A glutamate on a strand of this target, a DUF3006 domain-containing protein from Bacillota, sat where both chains of an antibody Fv could reach it. A script tried substitutions in that Fv, each time working from the best design so far. Every structure and outcome here is a computed view of the interface, not a laboratory measurement.

Target sequence: MKTVSIDRFEGKYAVCEDKDGGLFGIESAELPEGAKEGTVLQIDDTEGILQIDQQETDRRRKQNARLQNDVFSR

Starting design: VH: EVQLVQSGAEVKKPGSSVKVSCKASGGTFSQDAFSWVRQAPGQGLEWMGVIMLIFGTINYAQKFQGRVTITADESTSTAYMELSSLRSEDTAVYYCARGENGRLSFDYWGQGTLVTVSS VL: NFMLTQPHSVSESPGKTVTISCTRSSGNIGNRLVQWYQQRPGSAPTTVIYENDKRPSGVPDRFSGSIDSSSNSASLTISGLKTEDEADYYCQSYLSFLNIVVFGGGTKLTVL

Predicted structure:
């Protein structure tokens, strides 16, 4: 299982970032419904399955919001 | 219009290596994907691997992992496939195929390169 | 990962219509993920359908592609068959998130 996140969309693909900061493309037609910028995806390389990790997506969004509040509330 | 022109036929002995070239013209080489696909006599198409120039990434089919090396030279717009430790089962026509903008759908194919492995 | 299964051969008479199936073993056949290639004897493959149902420039409109999500399959349909359509046909799909390409086993079309 690999965890990646969508950085941005360019043409027919989503530019995704892996854990090491490496960029690669996933074609938009392969994305699960609801995937957008900031969505975290799980890749099952054994079964060839791509799924949204909604828990990790939400966790990162909460952490980013918390960090922004800490910076600006000071 | 894109053209893919491959190097000529080769006859090789078992245990040796072969390097096939695929020169691309008429496209945006540095933004494309180049796959290598082979076809043994009377058999179907067999994907070997891809170089994704737009992302600088390479992947090989598991069957060829450790024996195949795919490279590219952007200055000459040429992709290469090298297959080592050749066996008689590697006798095939080797094709390069292009995917525009890093796509894994192929819009253009090279003419093919026959590699014959015989003792 | 997944396999694409095609019939080994099909045959039909000139002027008739033939359909070649391509069934995906696991995962979804998907939107815009299937290509079809024609290979005449002694020649390199050429693309006749991409993204399930699109034709490259120069491919006659008697070539059409479709998918059926319920059977997890794609189809290439050739109407008004001509003797020049006699060739091997391969379906192809991929997993871009793994940079993997999969071909079907190929179908020999005979035009009798």
């Amino acid at each position: 299982m690999k965890t990646v996140s969508i950085d941005r969309f360019e043409g027919k693909y989503a530019v995704c970032e892996d854990k090491d900061g490496g960029l690669f493309g996933i074609e938009s037609a392969e994305l699960p419904e609801g995937a957008k910028e900031g969505t975290v995806l799980q890749i099952d390389d054994t079964e060839g399955i791509l799924q949204i990790d909604q828990q990790e997506t939400d966790r990162r969004r909460k952490q980013n919001a918390r960090l922004q509040n800490d910076v600006f509330s000071r | 219009e894109v053209q893919l022109v491959q190097s000529g036929a080769e006859v090789k002995k078992p245990g040796s290596s072969v390097k096939v070239s695929c020169k691309a013209s008429g496209g945006t080489f540095s933004q494309d994907a180049f796959s290598w696909v082979r076809q043994a006599p009377g058999q179907g198409l067999e994907w070997m691997g891809v170089i994704m120039l737009i992302f600088g990434t390479i992947n090989y089919a598991q069957k060829f992992q450790g024996r195949v090396t795919i490279t590219a030279d952007e200055s000459t717009s040429t992709a290469y496939m090298e297959l080592s430790s050749l066996r008689s089962e590697d006798t095939a026509v080797y094709y390069c195929a292009r995917g525009e903008n890093g796509r894994l759908s192929f819009d253009y194919w090279g003419q093919g390169t026959l590699v014959t492995v015989s003792s | 990962n997944f396999m694409l299964t095609q019939p080994h051969s099909v045959s039909e008479s000139p002027g008739k219509t033939v359909t070649i199936s391509c069934t995906r073993s696991s995962g979804n056949i998907g939107n815009r993920l299937v290509q079809w290639y024609q290979q005449r004897p002694g020649s390199a493959p050429t693309t006749v359908i991409y993204e399930n149902d699109k034709r490259p420039s120069g491919v006659p409109d008697r070539f059409s592609g479709s998918i059926d999500s319920s059977s997890n399959s794609a189809s290439l349909t050739i109407s008004g068959l001509k003797t020049e359509d006699e060739a091997d046909y391969y379906c192809q799909s991929y997993l871009s998130f793994l940079n993997i390409v999969v071909f079907g086993g190929g179908t020999k079309l005979t035009v009798l």

H: and L: mark the antibody's heavy and light chains, and target residues have no prefix. Numbering is sequential along each chain.

That glutamate, Glu27, formed a salt bridge with H:Arg103 and hydrogen bonds with L:Tyr94 and L:Ser96. L:Phe97 lay against a largely hydrophobic patch including Ile26, Ile43, Ile49 and Leu50, while H:Phe55 rested on Tyr13, Phe24 and Gly25.

## Trial 1: L:S96T

For the L:S96T variant, predicted binding was about unchanged. In CDR-L3, serine hydrogen-bonded to Glu30 and the backbone of Glu27. Threonine, which also has a hydroxyl, kept those bonds and leaned against Glu30, while L:Leu98 lost touch with Ile43. Serine stayed.

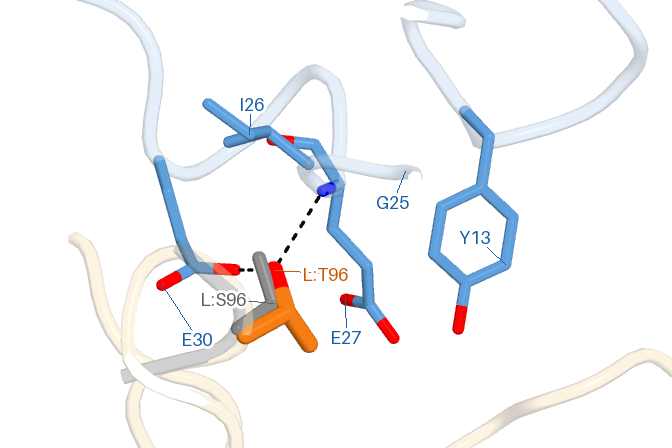
L:S96T near Glu27 and Glu30, with the old side chain gray, the new one orange and target residues blue. These views use one predicted model apiece and draw its polar contacts as dashes; the discussion ignores those that don't recur across predictions.

## Trial 2: H:N101D

H:N101D roughly preserved modelled binding. Asparagine and aspartate both only grazed Tyr13 from CDR-H3, so the added charge apparently had little to act on. It was not kept.

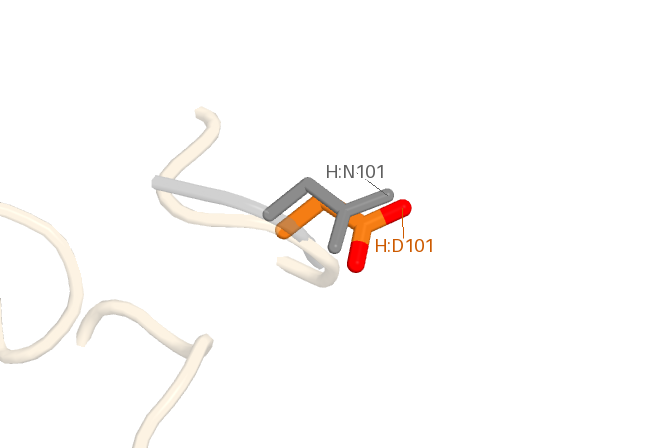
H:N101D, with no target residue close enough to draw.

## Trial 3: L:N31K

The computed effect of L:N31K was about neutral. Either residue in this CDR-L1 spot merely brushed Ala29. Elsewhere, L:Leu95 left Gly48 and L:Leu98 left Ile43, at no evident cost. The starting design remained in place.

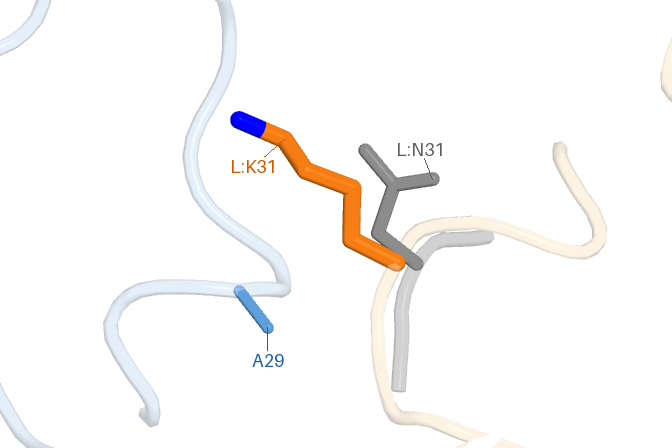
L:N31K beside Ala29.

## Trial 4: L:L95G and L:F97V

After L:L95G and L:F97V, the interface was predicted to be far less stable. In CDR-L3, the leucine had touched Gly48 and the phenylalanine had covered the hydrophobic patch. The variant could not be placed reliably on the target. Smaller side chains plausibly left that patch uncovered, though neither substitution was tested alone.

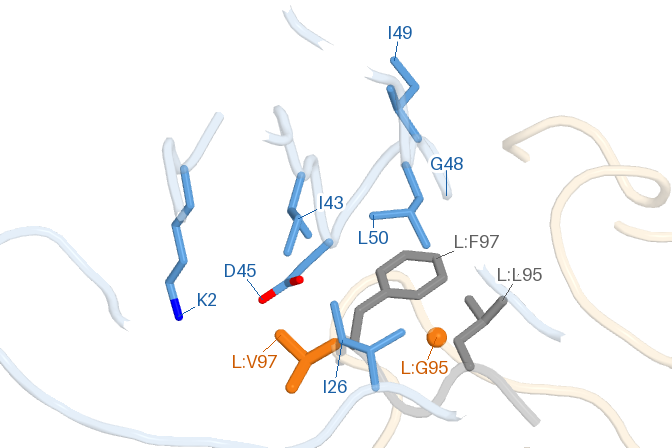
L:L95G and L:F97V by Ile26, Ile43, Gly48, Ile49 and Leu50.

## Trial 5: L:Y94S and L:L95R

Following L:Y94S and L:L95R, the modelled complex was less stable. The CDR-L3 tyrosine had hydrogen-bonded to Glu27 and lain against it and Glu30, with the leucine at Gly48. No dependable arrangement emerged for the variant. Serine may have been too short, or arginine poorly suited to the leucine's place.

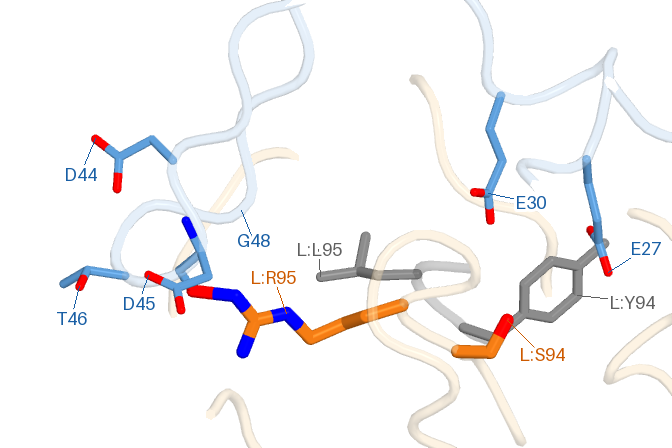
L:Y94S and L:L95R near Glu27, Glu30, Asp45 and Gly48.

## Trial 6: L:L95Y and L:L98Y

With L:L95Y and L:L98Y, predicted binding deteriorated sharply. L:Leu95 had met Gly48, and L:Leu98 had met Ile43 and Asp45. The new binding geometry was too uncertain to read, but two bulky rings may have crowded the loop around L:Phe97.

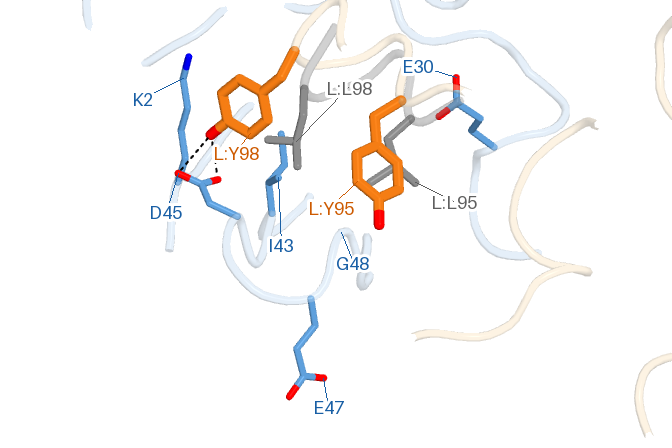
L:L95Y and L:L98Y near Ile43, Asp45 and Gly48.

## Trial 7: L:R32Y

L:R32Y enhanced predicted binding. The CDR-L1 arginine had hardly reached Ala29, whereas tyrosine settled against Glu30 on the target's helix. L:Leu33, L:Tyr94 and L:Phe97 gave up their own packing against that glutamate. A ring lying along Glu30 seemingly offered more than an unpaired positive charge. This became the best design so far.

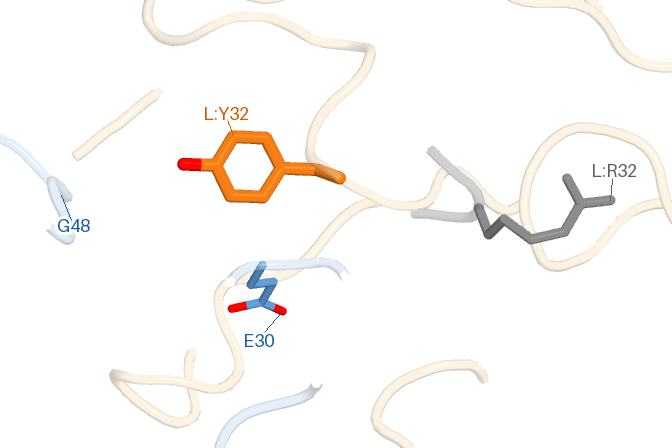
L:R32Y near Glu30 and Gly48, with the old binder laid onto the new pose.

## Trial 8: H:F55T and L:F97M

The computed effect of H:F55T with L:F97M was strongly unfavorable. One ring, in CDR-H2, had rested on Tyr13, Phe24 and Gly25, and the other on the patch around Ile43. The variant had no trustworthy placement. Losing broad, rigid hydrophobic surfaces is a likely cause, though each one's share is unknown.

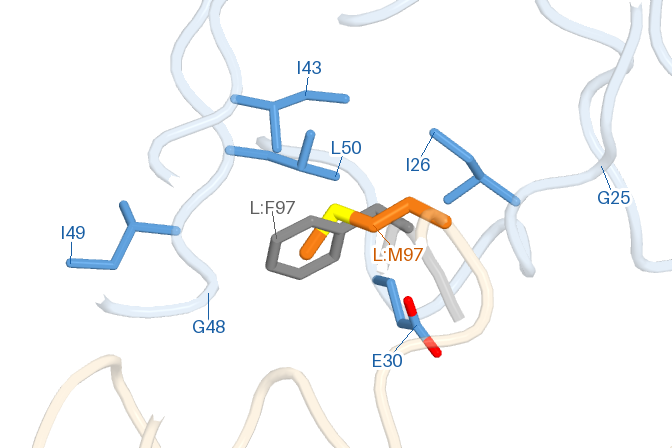
L:F97M among Ile26, Ile43, Ile49 and Leu50.

## Trial 9: H:E100L and L:S96T

After H:E100L and L:S96T, the modelled interface was about as stable as before. Neither glutamate nor leucine held a target contact from that CDR-H3 position, and threonine again preserved serine's hydrogen bonds. H:Arg103 lost its salt bridge to Glu27, suggesting that this pairing was dispensable here. Neither substitution was kept.

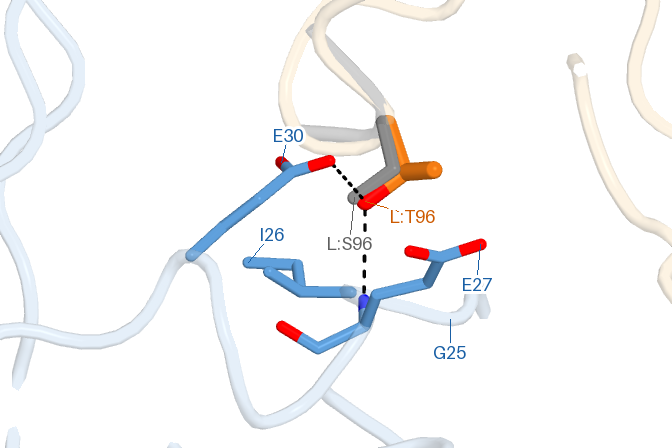
L:S96T beside Ile26, Glu27 and Glu30.

## Trial 10: H:L104N and L:Y94N

Following H:L104N and L:Y94N, the complex was predicted to be less stable. The CDR-H3 substitution traded a faint touch on Glu27 for one on Tyr13. L:Asn94 still hydrogen-bonded to Glu27 but lacked tyrosine's packing, hinting that the ring mattered. The H:Arg103 salt bridge and a hydrogen bond from L:Asn1 to the Asp45 backbone also disappeared.

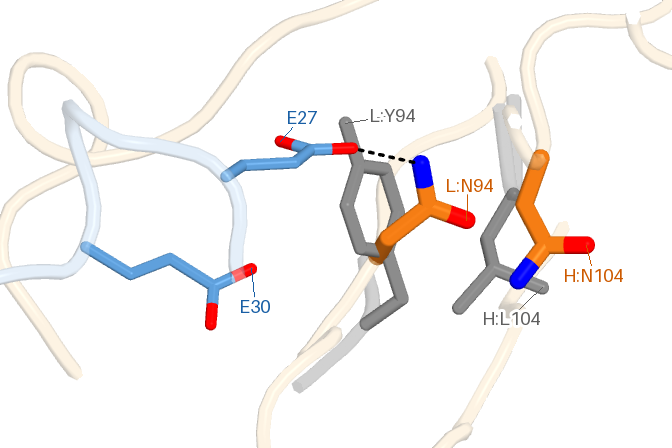
L:Y94N and H:L104N with Glu27 and Glu30.

## Trial 11: L:S96T

For L:S96T alone, now alongside L:Tyr32, predicted binding stayed much the same. The hydrogen bonds to Glu30 and the Glu27 backbone survived, and extra contact with Glu30 brought no clear gain. Serine was retained.

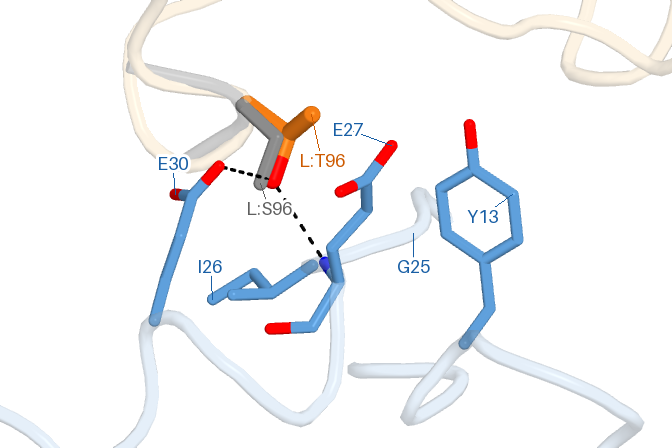
L:S96T with Tyr13, Glu27 and Glu30.

## Trial 12: H:R103K and L:Y32W

H:R103K with L:Y32W greatly diminished modelled binding. In CDR-H3, lysine kept the Glu27 salt bridge and the backbone hydrogen bond to Tyr13, but lost arginine's packing against Tyr13. Tryptophan lost tyrosine's hold on Glu30, and the salt bridge from L:Glu51 to Lys12 vanished. Both substitutions were chemically conservative, so shape may have mattered at either site.

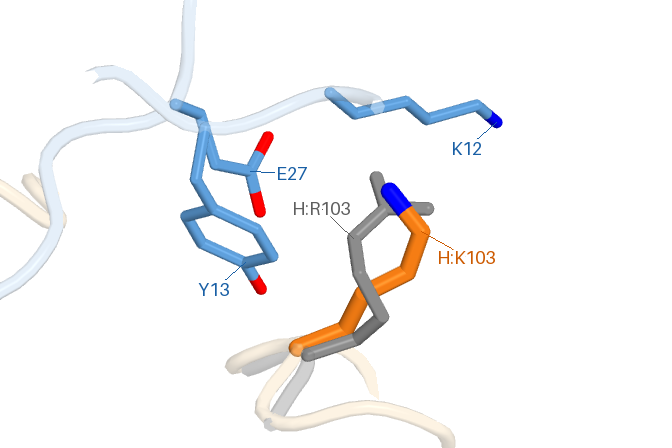
H:R103K among Lys12, Tyr13 and Glu27.

## Trial 13: H:F55N and L:Y94H

The predicted effect of H:F55N with L:Y94H was unfavorable. Asparagine only skimmed Leu23 and Phe24, where phenylalanine had covered Tyr13, Phe24 and Gly25. Histidine hydrogen-bonded to Glu27 without lying against it. The links from H:Arg103 to Glu27 and L:Asn1 to Asp45 broke again. Reduced packing at either position could explain the decline.

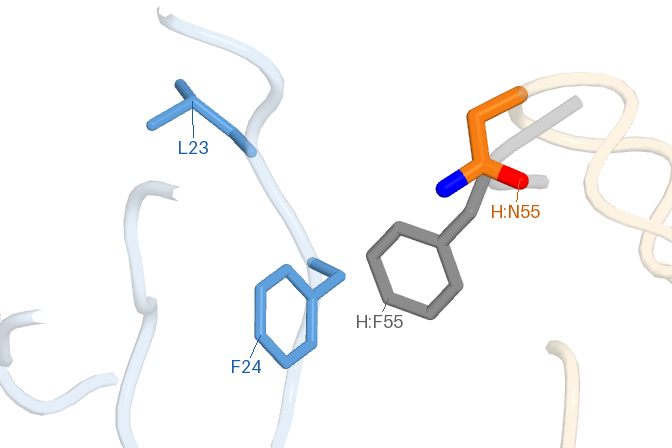
H:F55N near Leu23 and Phe24, with the old binder laid onto the new pose.

## Trial 14: H:F106L and L:N31K

After H:F106L and L:N31K, the computed interface was more stable. The CDR-H3 position had no lasting target contact before or after. L:Asn31 had only grazed Ala29 and Glu30, but the longer lysine lay along Glu30 and hydrogen-bonded to its backbone.

Because L:N31K was neutral in trial 3, it may have needed the neighboring L:Tyr32, or H:F106L may have helped indirectly. Both substitutions were carried forward in the best design so far.

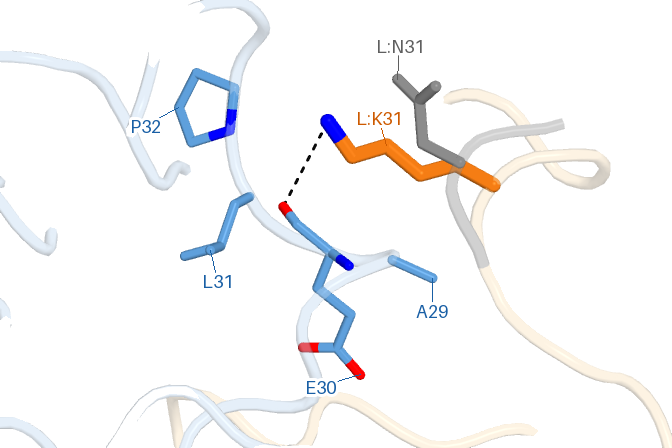
L:N31K beside the target's Ala29, Glu30, Leu31 and Pro32.

## Trial 15: H:N101D

Following H:N101D, the modelled complex was about equally stable. By now this position hydrogen-bonded to Tyr13 through its own backbone, which aspartate did too. That probably explains the indifference to the side chain, and asparagine stayed.

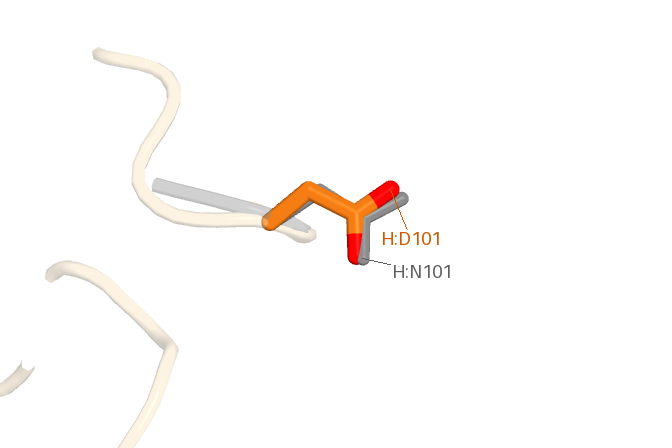
H:N101D, with no target residue within drawing range.

## Trial 16: L:S96N

For the L:S96N variant, predicted binding deteriorated greatly. Asparagine kept the Glu27 contacts and the backbone hydrogen bond to Glu30, but lost the side-chain bond to Glu30 that serine and threonine both made. H:Arg103 also lost its backbone bond to Tyr13. The site appeared to need a compact hydroxyl, for which a longer amide was a poor replacement.

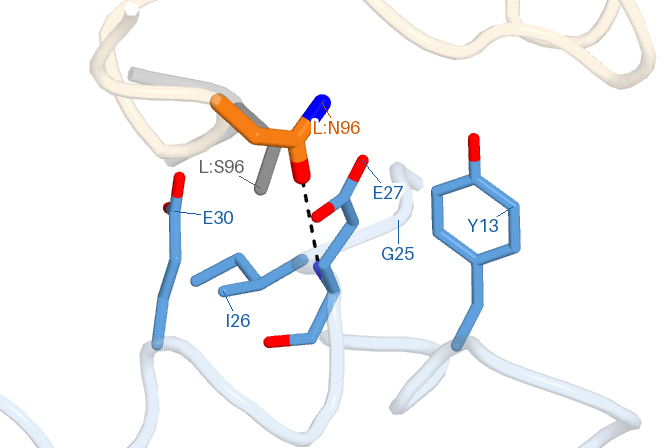
L:S96N near Tyr13, Glu27 and Glu30.

## Trial 17: H:G102M

H:G102M left predicted binding largely preserved. Methionine kept this CDR-H3 glycine's backbone hydrogen bond to Tyr13 and added side-chain contact with it, while H:Phe55 exchanged Tyr13 for Leu23. The gain and loss may have cancelled, and glycine stayed.

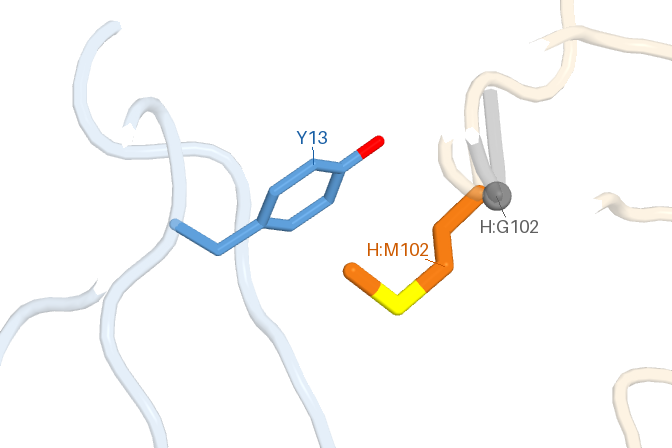
H:G102M beside Tyr13.

## The resulting design

The best design overall came from trial 14 and carried L:R32Y, L:N31K and H:F106L. It was predicted to bind far better than the start, with a confidently modelled interface.

Final design: VH: EVQLVQSGAEVKKPGSSVKVSCKASGGTFSQDAFSWVRQAPGQGLEWMGVIMLIFGTINYAQKFQGRVTITADESTSTAYMELSSLRSEDTAVYYCARGENGRLSLDYWGQGTLVTVSS VL: NFMLTQPHSVSESPGKTVTISCTRSSGNIGKYLVQWYQQRPGSAPTTVIYENDKRPSGVPDRFSGSIDSSSNSASLTISGLKTEDEADYYCQSYLSFLNIVVFGGGTKLTVL

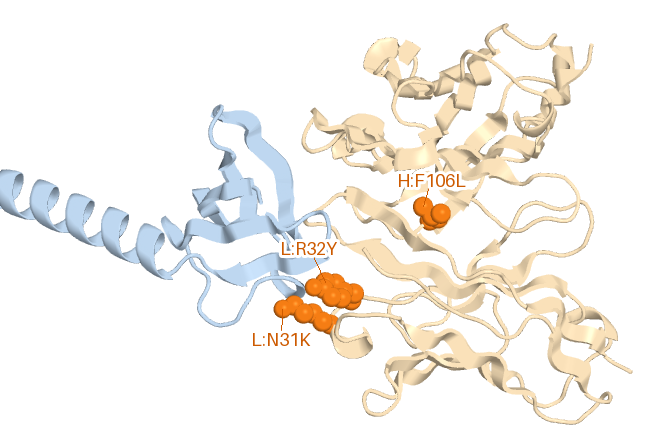
The whole final complex, with the target pale blue, the binder pale orange and side chains that differ from the start as orange spheres.

## What this target wants

The predictions favored a close fit around Glu27 and Glu30: a small hydroxyl, serine or threonine, at L:96, and tyrosines at L:94 and L:32. Lysine at L:31 reached the Glu30 backbone in a design that also had L:Tyr32 and H:Leu106.

The favored designs also kept L:Phe97 and L:Leu98 on the hydrophobic patch, H:Phe55 against Tyr13 and Phe24, and H:Arg103 by Glu27, with the CDR-H3 backbone bonding to Tyr13. The evidence for those side chains, as for L:Tyr94, came from paired substitutions.

The predictions argued against asparagine at L:96 and, less specifically, against replacing the interface's aromatic residues with smaller ones, crowding CDR-L3 with extra rings, or assuming that tryptophan and lysine can stand in for L:Tyr32 and H:Arg103.